The starting design is a nanobody directed at a DUF995 domain-containing protein from Gammaproteobacteria.

Target: MLTLNAKKSVYLTLAAAVTSAALLVSGAANANSAPSAQEISDAVSDHSYQGSMSEPNSGFNEYYAPDGTIHGKGYTGEWTTRAGEMCFAYGEGPTCYGVSLDGPSMVLRMDGEIKGSGMLIPGNTVK

Starting nanobody: EVQLQASGGGFVQPGGSLRLSCAASGSTDDIGIVGWFRQAPGKEREFVSAILVNFLGISYYADSVKGRFTISRDNSKNTVYLQMNSLRAEDTATYYCAPLRGLRSPASYDYWGQGTQVTVSS

Computed backbone of the complex, before any changes:
């Protein structure tokens, strides 16, 4: 009497497992997704952002302190992060830019336009 | 020592336009924000606009000029511009530019130069 019920239960559990695997495939498509708020924060905190533009005298250097402050030459500001973006405030409400990270390289975009391209360097290089 | 010199003022009718220039000379190493201020006779000097001269170029405006004035820069010429559109009689003033360390106050000496006169009259 006990052995007949155990065999029927085994068949039902195998059928259920096959249908569950098909639902996981649809969620794994995007290897190029934007970085998380934490990934951006880890990359920029206690780093300086440096680069040059094509224009003469277009070089830049800006330090992002762990306390959320920005230190530039002759100015200060505040930085925050959110999913896919870094936000900058220099006295008034924040302006946010899309972030791409590639090792120590960071690119900032707004409306598809590159606004900054440069390297994240450990420590404060602004002096 | 840095010097900022405002120019480009003149006479204009109400609804007209002018473009002011703020040219930097000397050492500019410590200038990160450039601000425009104005002073009408018998009035206190008031904030007009400012621009961050780093790679982001973020700009700020007094409420009285938002939508009418546009601040911009040309880093290759060390020059900041104030485009003034839809001018009104109350915009009549001497306009000055100065370096700022923050939006609320100038960063260095209380030296404003001679400024540039803007007169809006019918």
């Amino acid at each position: 009497m006990l052995t007949l019920n155990a065999k029927k239960s085994v068949y039902l559990t195998l059928a259920a497992a096959v249908t569950s695997a098909a639902l996981l495939v649809s969620g794994a498509a995007n290897a190029n997704s934007a970085p998380s708020a934490q990934e951006i924060s880890d990359a920029v905190s206690d780093h300086s952002y440096q680069g040059s533009m094509s224009e003469p005298n277009s070089g830049f250097n800006e330090y992002y302190a762990p306390d959320g402050t920005i230190h530039g030459k002759g100015y200060t500001g505040e930085w925050t992060t959110r999913a896919g973006e870094m936000c900058f405030a220099y006295g008034e409400g924040p302006t946010c830019y899309g972030v791409s990270l590639d090792g120590p390289s960071m690119v900032l975009r707004m409306d598809g336009e590159i606004k900054g391209s440069g390297m994240l360097i450990p420590g404060n290089t602004v002096k | 020592e840095v010097q900022l010199q405002a120019s480009g003022g003149g006479f204009v009718q109400p609804g007209g336009s002018l473009r002011l220039s703020c040219a930097a000379s000397g050492s500019t190493d410590d200038i990160g924000i450039v601000g425009w201020f104005r002073q009408a006779p018998g009035k206190e000097r008031e904030f007009v606009s400012a621009i961050l001269v780093n790679f982001l170029g973020i700009s700020y405006y007094a409420d009285s000029v938002k939508g009418r004035f546009t601040i911009s820069r040309d880093n290759s010429k060390n020059t900041v511009y104030l485009q003034m559109n839809s001018l009104r009689a109350e915009d009549t003033a001497t306009y000055y530019c100065a370096p700022l360390r923050g939006l609320r106050s100038p960063a260095s000496y209380d030296y404003w130069g001679q400024g540039t006169q803007v007169t809006v009259s019918s």

Residues are numbered sequentially along each chain, without an antibody numbering scheme. The binder's CDR2 lies across aromatic residues on the target's strands, CDR1 reaches target K73 and Y75, and CDR3 and framework Y60 meet the target's Y90–E92 loop. All structures and binding effects described here are computed predictions, not experimental results. Each mutant is built on the best design so far, the incumbent, and compared with it.

The first mutant is L56Y, at a CDR2 leucine resting against target F88 and Y97. If tested, it should come out far behind the incumbent. No reliable pose emerges, which suggests that this site has little room for a larger, hydroxyl-bearing ring.

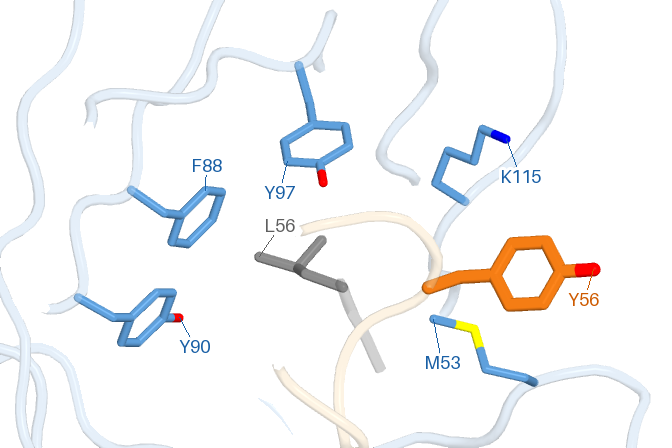
L56Y near target F88 and Y97, with the old side chain gray, the new one orange and target residues blue. In every panel, a dashed line is a polar contact in that particular model; the text goes by what most predictions agree on, which may be fewer bonds.

The next mutant combines F55E, I58Q and R101T. In CDR2, F55 lies against target Y49, F60, L108 and G116, and I58 against target Y90; in CDR3, R101 only grazes target G74–T76. Together, the substitutions yield a much looser predicted binder. The model cannot place it with confidence. Polar groups on a hydrophobic patch are a plausible cause, though no substitution is isolated.

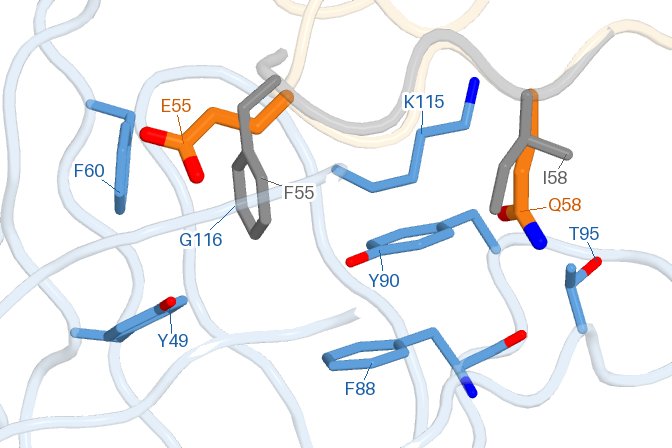
F55E and I58Q laid onto the earlier design's pose, near target Y49, F60 and Y90.

D30E lengthens a CDR1 acid that forms a salt bridge with target K73. The predicted binding verdict is neutral, and the incumbent stays. The glutamate loses the bridge and merely brushes target G74, so this charge pair probably contributes little.

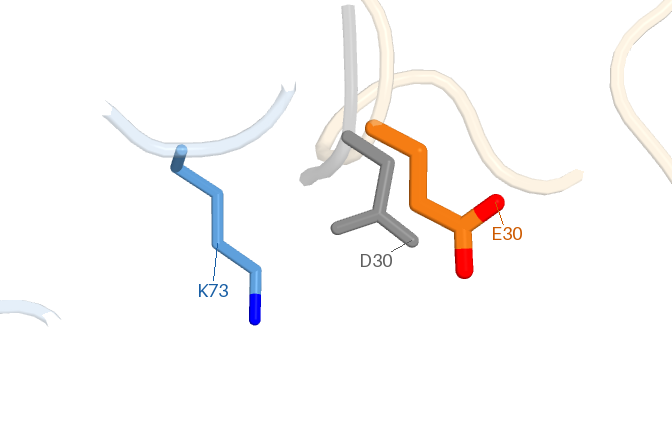
D30E beside target K73.

N54D alters a CDR2 asparagine that hydrogen-bonds to target E62 and Y75 and leans on the latter's ring. It is expected to fall behind the incumbent. Its pose is uncertain, but trading a hydrogen-bond donor for a negative charge beside target E62 is likely to be repulsive.

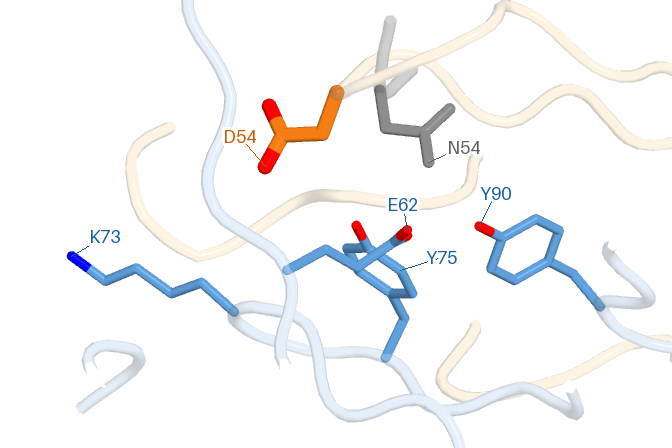
N54D among target E62, K73, Y75 and Y90.

L100G removes a CDR3 side chain that scarcely reaches target G74. It yields a tighter predicted binder and becomes the incumbent. The glycine is equally remote, although binder F55 now also meets target Y90. Local contacts do not explain the gain; added flexibility may let CDR3 settle differently.

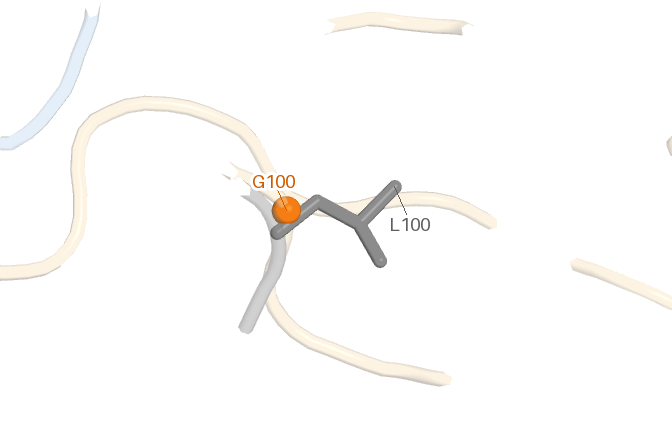
L100G, with no target residue close enough to be drawn.

F55W, G57L and R101T come together. Binder F55 now sits among target Y49, F60, E62, F88 and Y90, while G57 in CDR2 skims target M53 and R101 skims target G74–T76. The computed verdict on binding is unfavorable. The tryptophan hydrogen-bonds to target E62 and extends toward Y97, L108, K115 and G116, but leaves Y49 and Y90. Neither L57 nor T101 holds a lasting contact. The larger ring may fit less well, though the three effects cannot be separated.

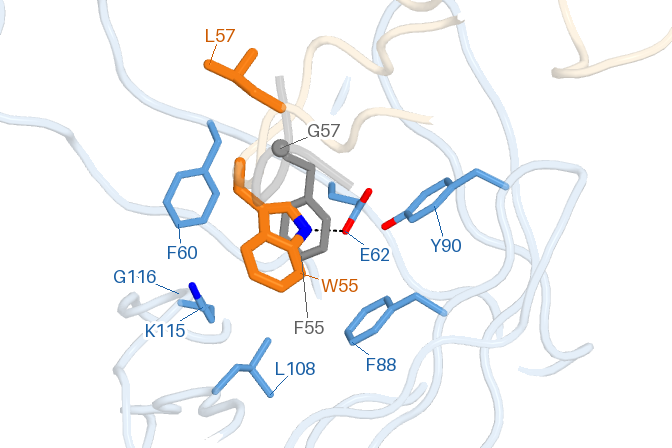
F55W and G57L, with target F60, E62, F88, Y90 and L108.

L103A trims a CDR3 leucine lying on target G91 and E92. It should come out ahead of the incumbent, and it is carried forward. The alanine stays on target G91 and adds a backbone-to-backbone hydrogen bond with target Y90, while binder R101 forms another with target T76. Binder L52 loses target Y75. The smaller side chain probably lets the two main chains approach more closely.

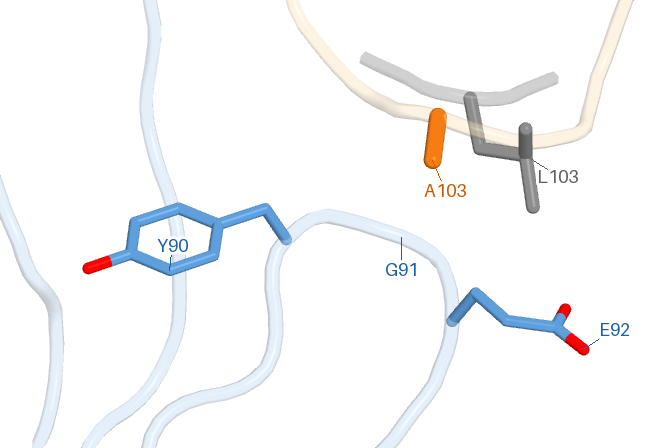
L103A against target Y90, G91 and E92.

L52Y enlarges a CDR2 residue seated on target Y90. It yields a far looser binder in the model. The tyrosine touches target Y75 and Y90 and hydrogen-bonds to the Y90 backbone, and binder N54 gains hydrogen bonds. However, binder F55 leaves target F88 and Y90, and binder L56 leaves target M53. The added bulk appears to shift CDR2, at a cost the new bonds do not repay.

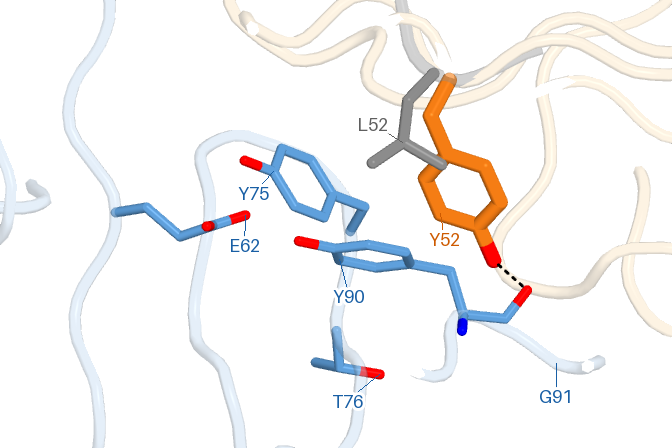
L52Y among target E62, Y75, T76, Y90 and G91.

D30F and G32K in CDR1 are paired with G100R in CDR3. The original residues make only glancing contact around target K73–Y75. The predicted verdict is strongly unfavorable. Binder K32 rests on target Y75, F30 hardly reaches the target, and R100 finds no stable partner. Binder F55 again leaves target F88 and Y90. Lost glycine flexibility or positive charge near target K73 could be responsible.

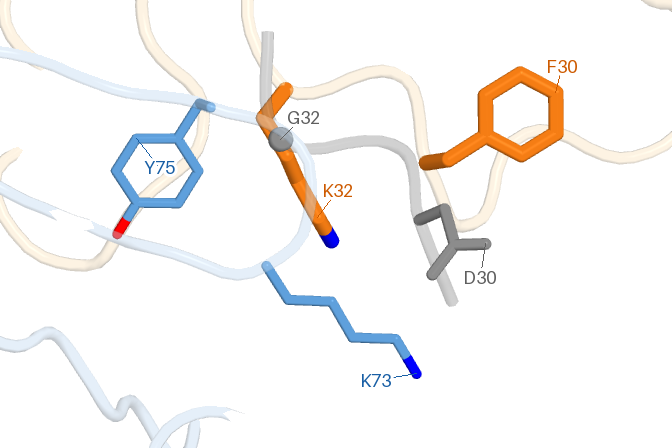
G32K and D30F near target K73 and Y75.

Another mutant carries D29N, R101L and R104L. Binder D29 in CDR1 brushes target K73, R101 pairs with the target T76 backbone, and R104 in CDR3 forms a salt bridge with target E92. It is predicted to trail the incumbent by a wide margin. Binder N29 stays peripheral, L101 keeps the backbone pairing, and L104 lies on target G91 and E92 without the bridge. Binder F55, L56 and Y60 each lose a contact, suggesting a wider disturbance that cannot be assigned to one substitution.

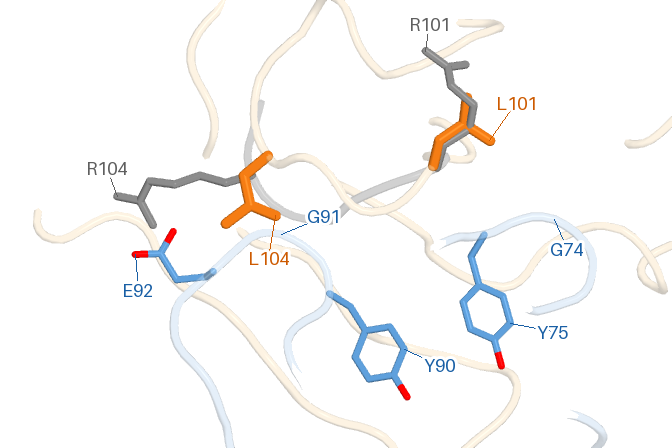
R101L and R104L near target G74, Y75, Y90, G91 and E92.

T28F and D29S in CDR1 accompany A103L. Binder T28 has no persistent contact, D29 grazes target K73, and A103 sits on target G91 while bonding to the Y90 backbone. The result is a much looser predicted binder. The CDR1 positions remain marginal, whereas L103 loses the backbone bond. The leucine is therefore the likeliest cause, though it is not isolated here.

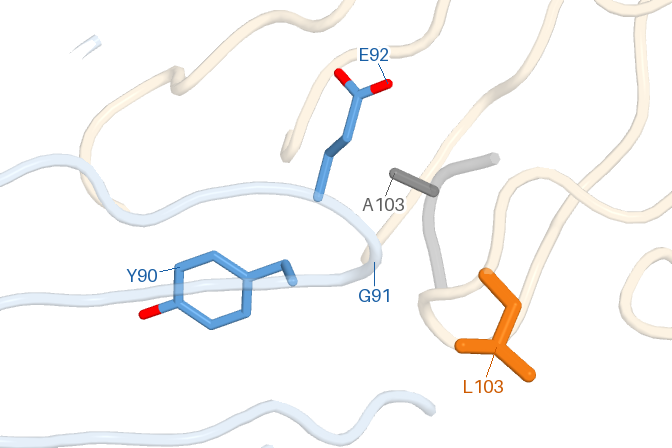
A103L beside target Y90, G91 and E92.

L52V, R101L and G102N are combined next. Binder L52 rests on target Y90, R101 pairs with the target T76 backbone, and G102 in CDR3 just reaches target Y90. The computed verdict is favorable, and all three enter the incumbent. Binder V52 keeps target Y90, L101 retains its backbone bond while settling against target Y75 and T76, and N102 lies on target Y90 and G91. Binder I58 also reaches target T95. A snugger fit around the two tyrosines probably helps, but the credit belongs to the set.

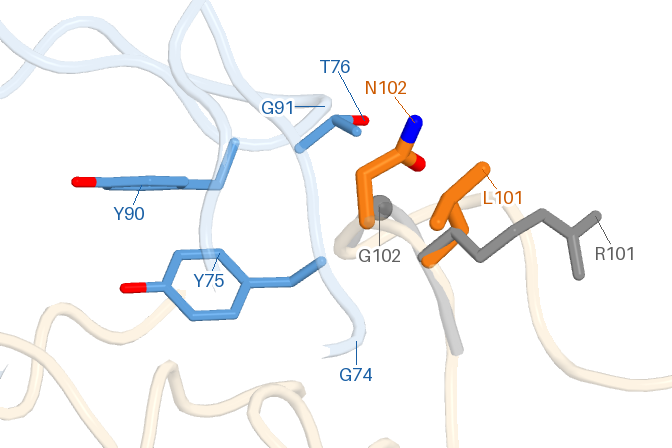
R101L and G102N against target G74–T76, Y90 and G91.

A103L is then made alone, at the alanine that touches target G91 and bonds to the Y90 backbone. It should come out far behind the incumbent. The backbone bond survives this time, but the leucine lies on target Y90, and binder F55 and Y60 both lose that residue. Crowding, more than any one hydrogen bond, seems to explain the preference for alanine.

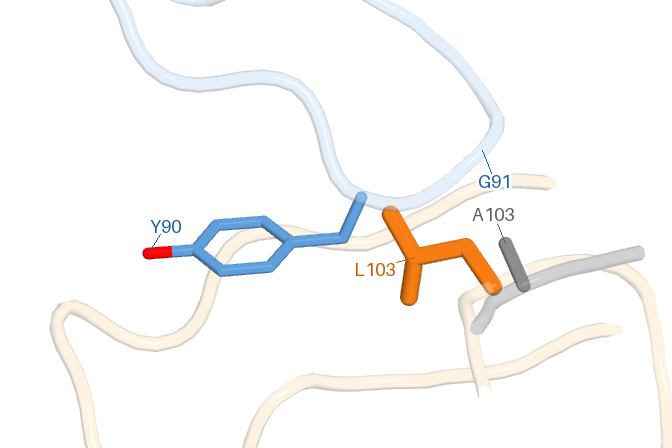
A103L beside target Y90 and G91.

G57H adds a side chain where CDR2 only skims target M53. It yields a binder predicted to be equivalent to the incumbent and is not kept. The histidine leans on target M53, a contact apparently too peripheral to matter.

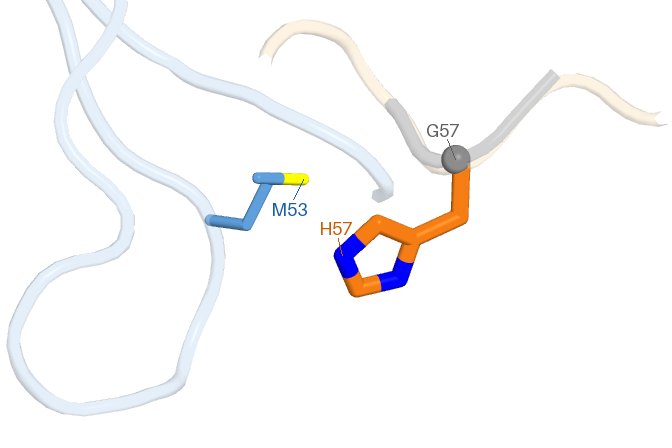
G57H next to target M53.

F55L replaces the CDR2 ring nested among target Y49, F60, E62, F88 and Y90. The modelled binding verdict is strongly unfavorable. The leucine reaches only target G51 and F60, and binder N102 loses target Y90. A smaller aliphatic group probably cannot span the aromatic cluster as phenylalanine does.

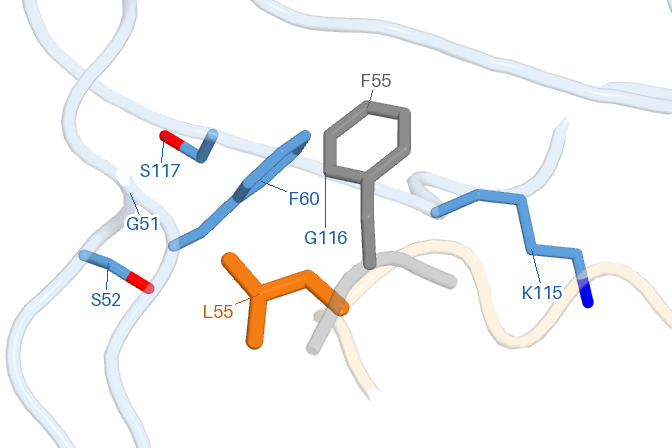
F55L, with the old binder laid onto the new pose, near target G51, F60, K115 and G116.

R104G deletes the CDR3 side chain that lies along target E92 and forms a salt bridge with it. It is expected to be level with the incumbent, which is retained. The glycine hardly contacts the target's Y90–E92 loop, so this bridge also seems dispensable.

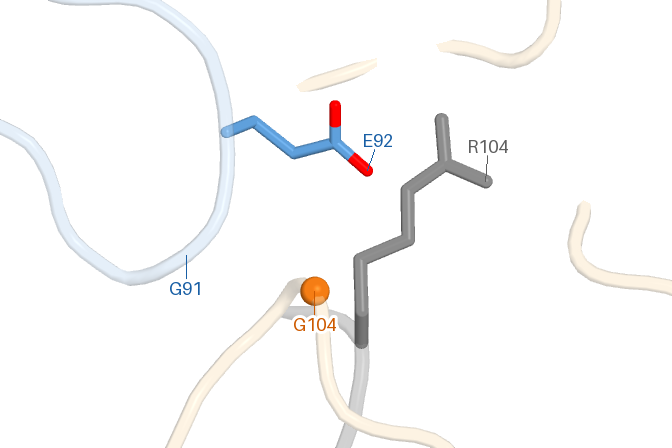
R104G near target G91 and E92.

The best design carries L52V, L100G, R101L, G102N and L103A. It is predicted to bind far better than the starting design, and its interface is modelled with confidence.

Final nanobody: EVQLQASGGGFVQPGGSLRLSCAASGSTDDIGIVGWFRQAPGKEREFVSAIVVNFLGISYYADSVKGRFTISRDNSKNTVYLQMNSLRAEDTATYYCAPGLNARSPASYDYWGQGTQVTVSS

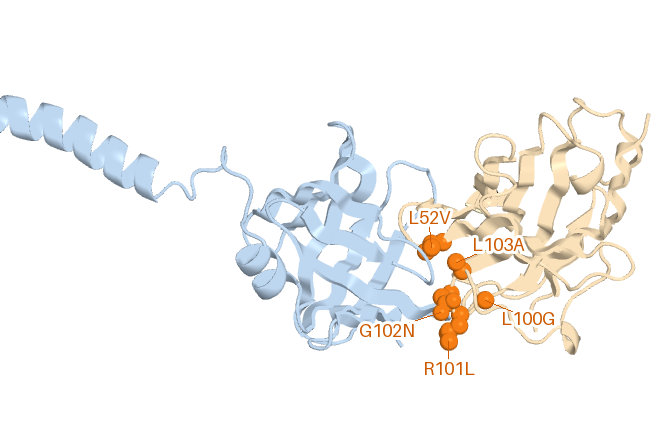
The final complex, with the target pale blue, the binder pale orange and side chains that differ from the start as orange spheres.

The predictions favor a binder that fits closely around target Y90 and the neighboring aromatic residues. In CDR2, this means phenylalanine at 55, leucine rather than tyrosine at 56, a compact aliphatic residue at 52 and asparagine rather than an acid at 54, with I58 and framework Y60 also resting on target Y90. In CDR3, they favor glycine at 100 and alanine at 103, with the main chain bonding to target T76 and Y90; L101 and N102 are supported only as a set with V52. The salt bridges from binder positions 30 and 104, and the added contact at 57, appear to matter little. The changes to avoid are extra bulk at binder positions 52, 56 and 103, negative charge beside target E62, and loss of the ring at binder position 55.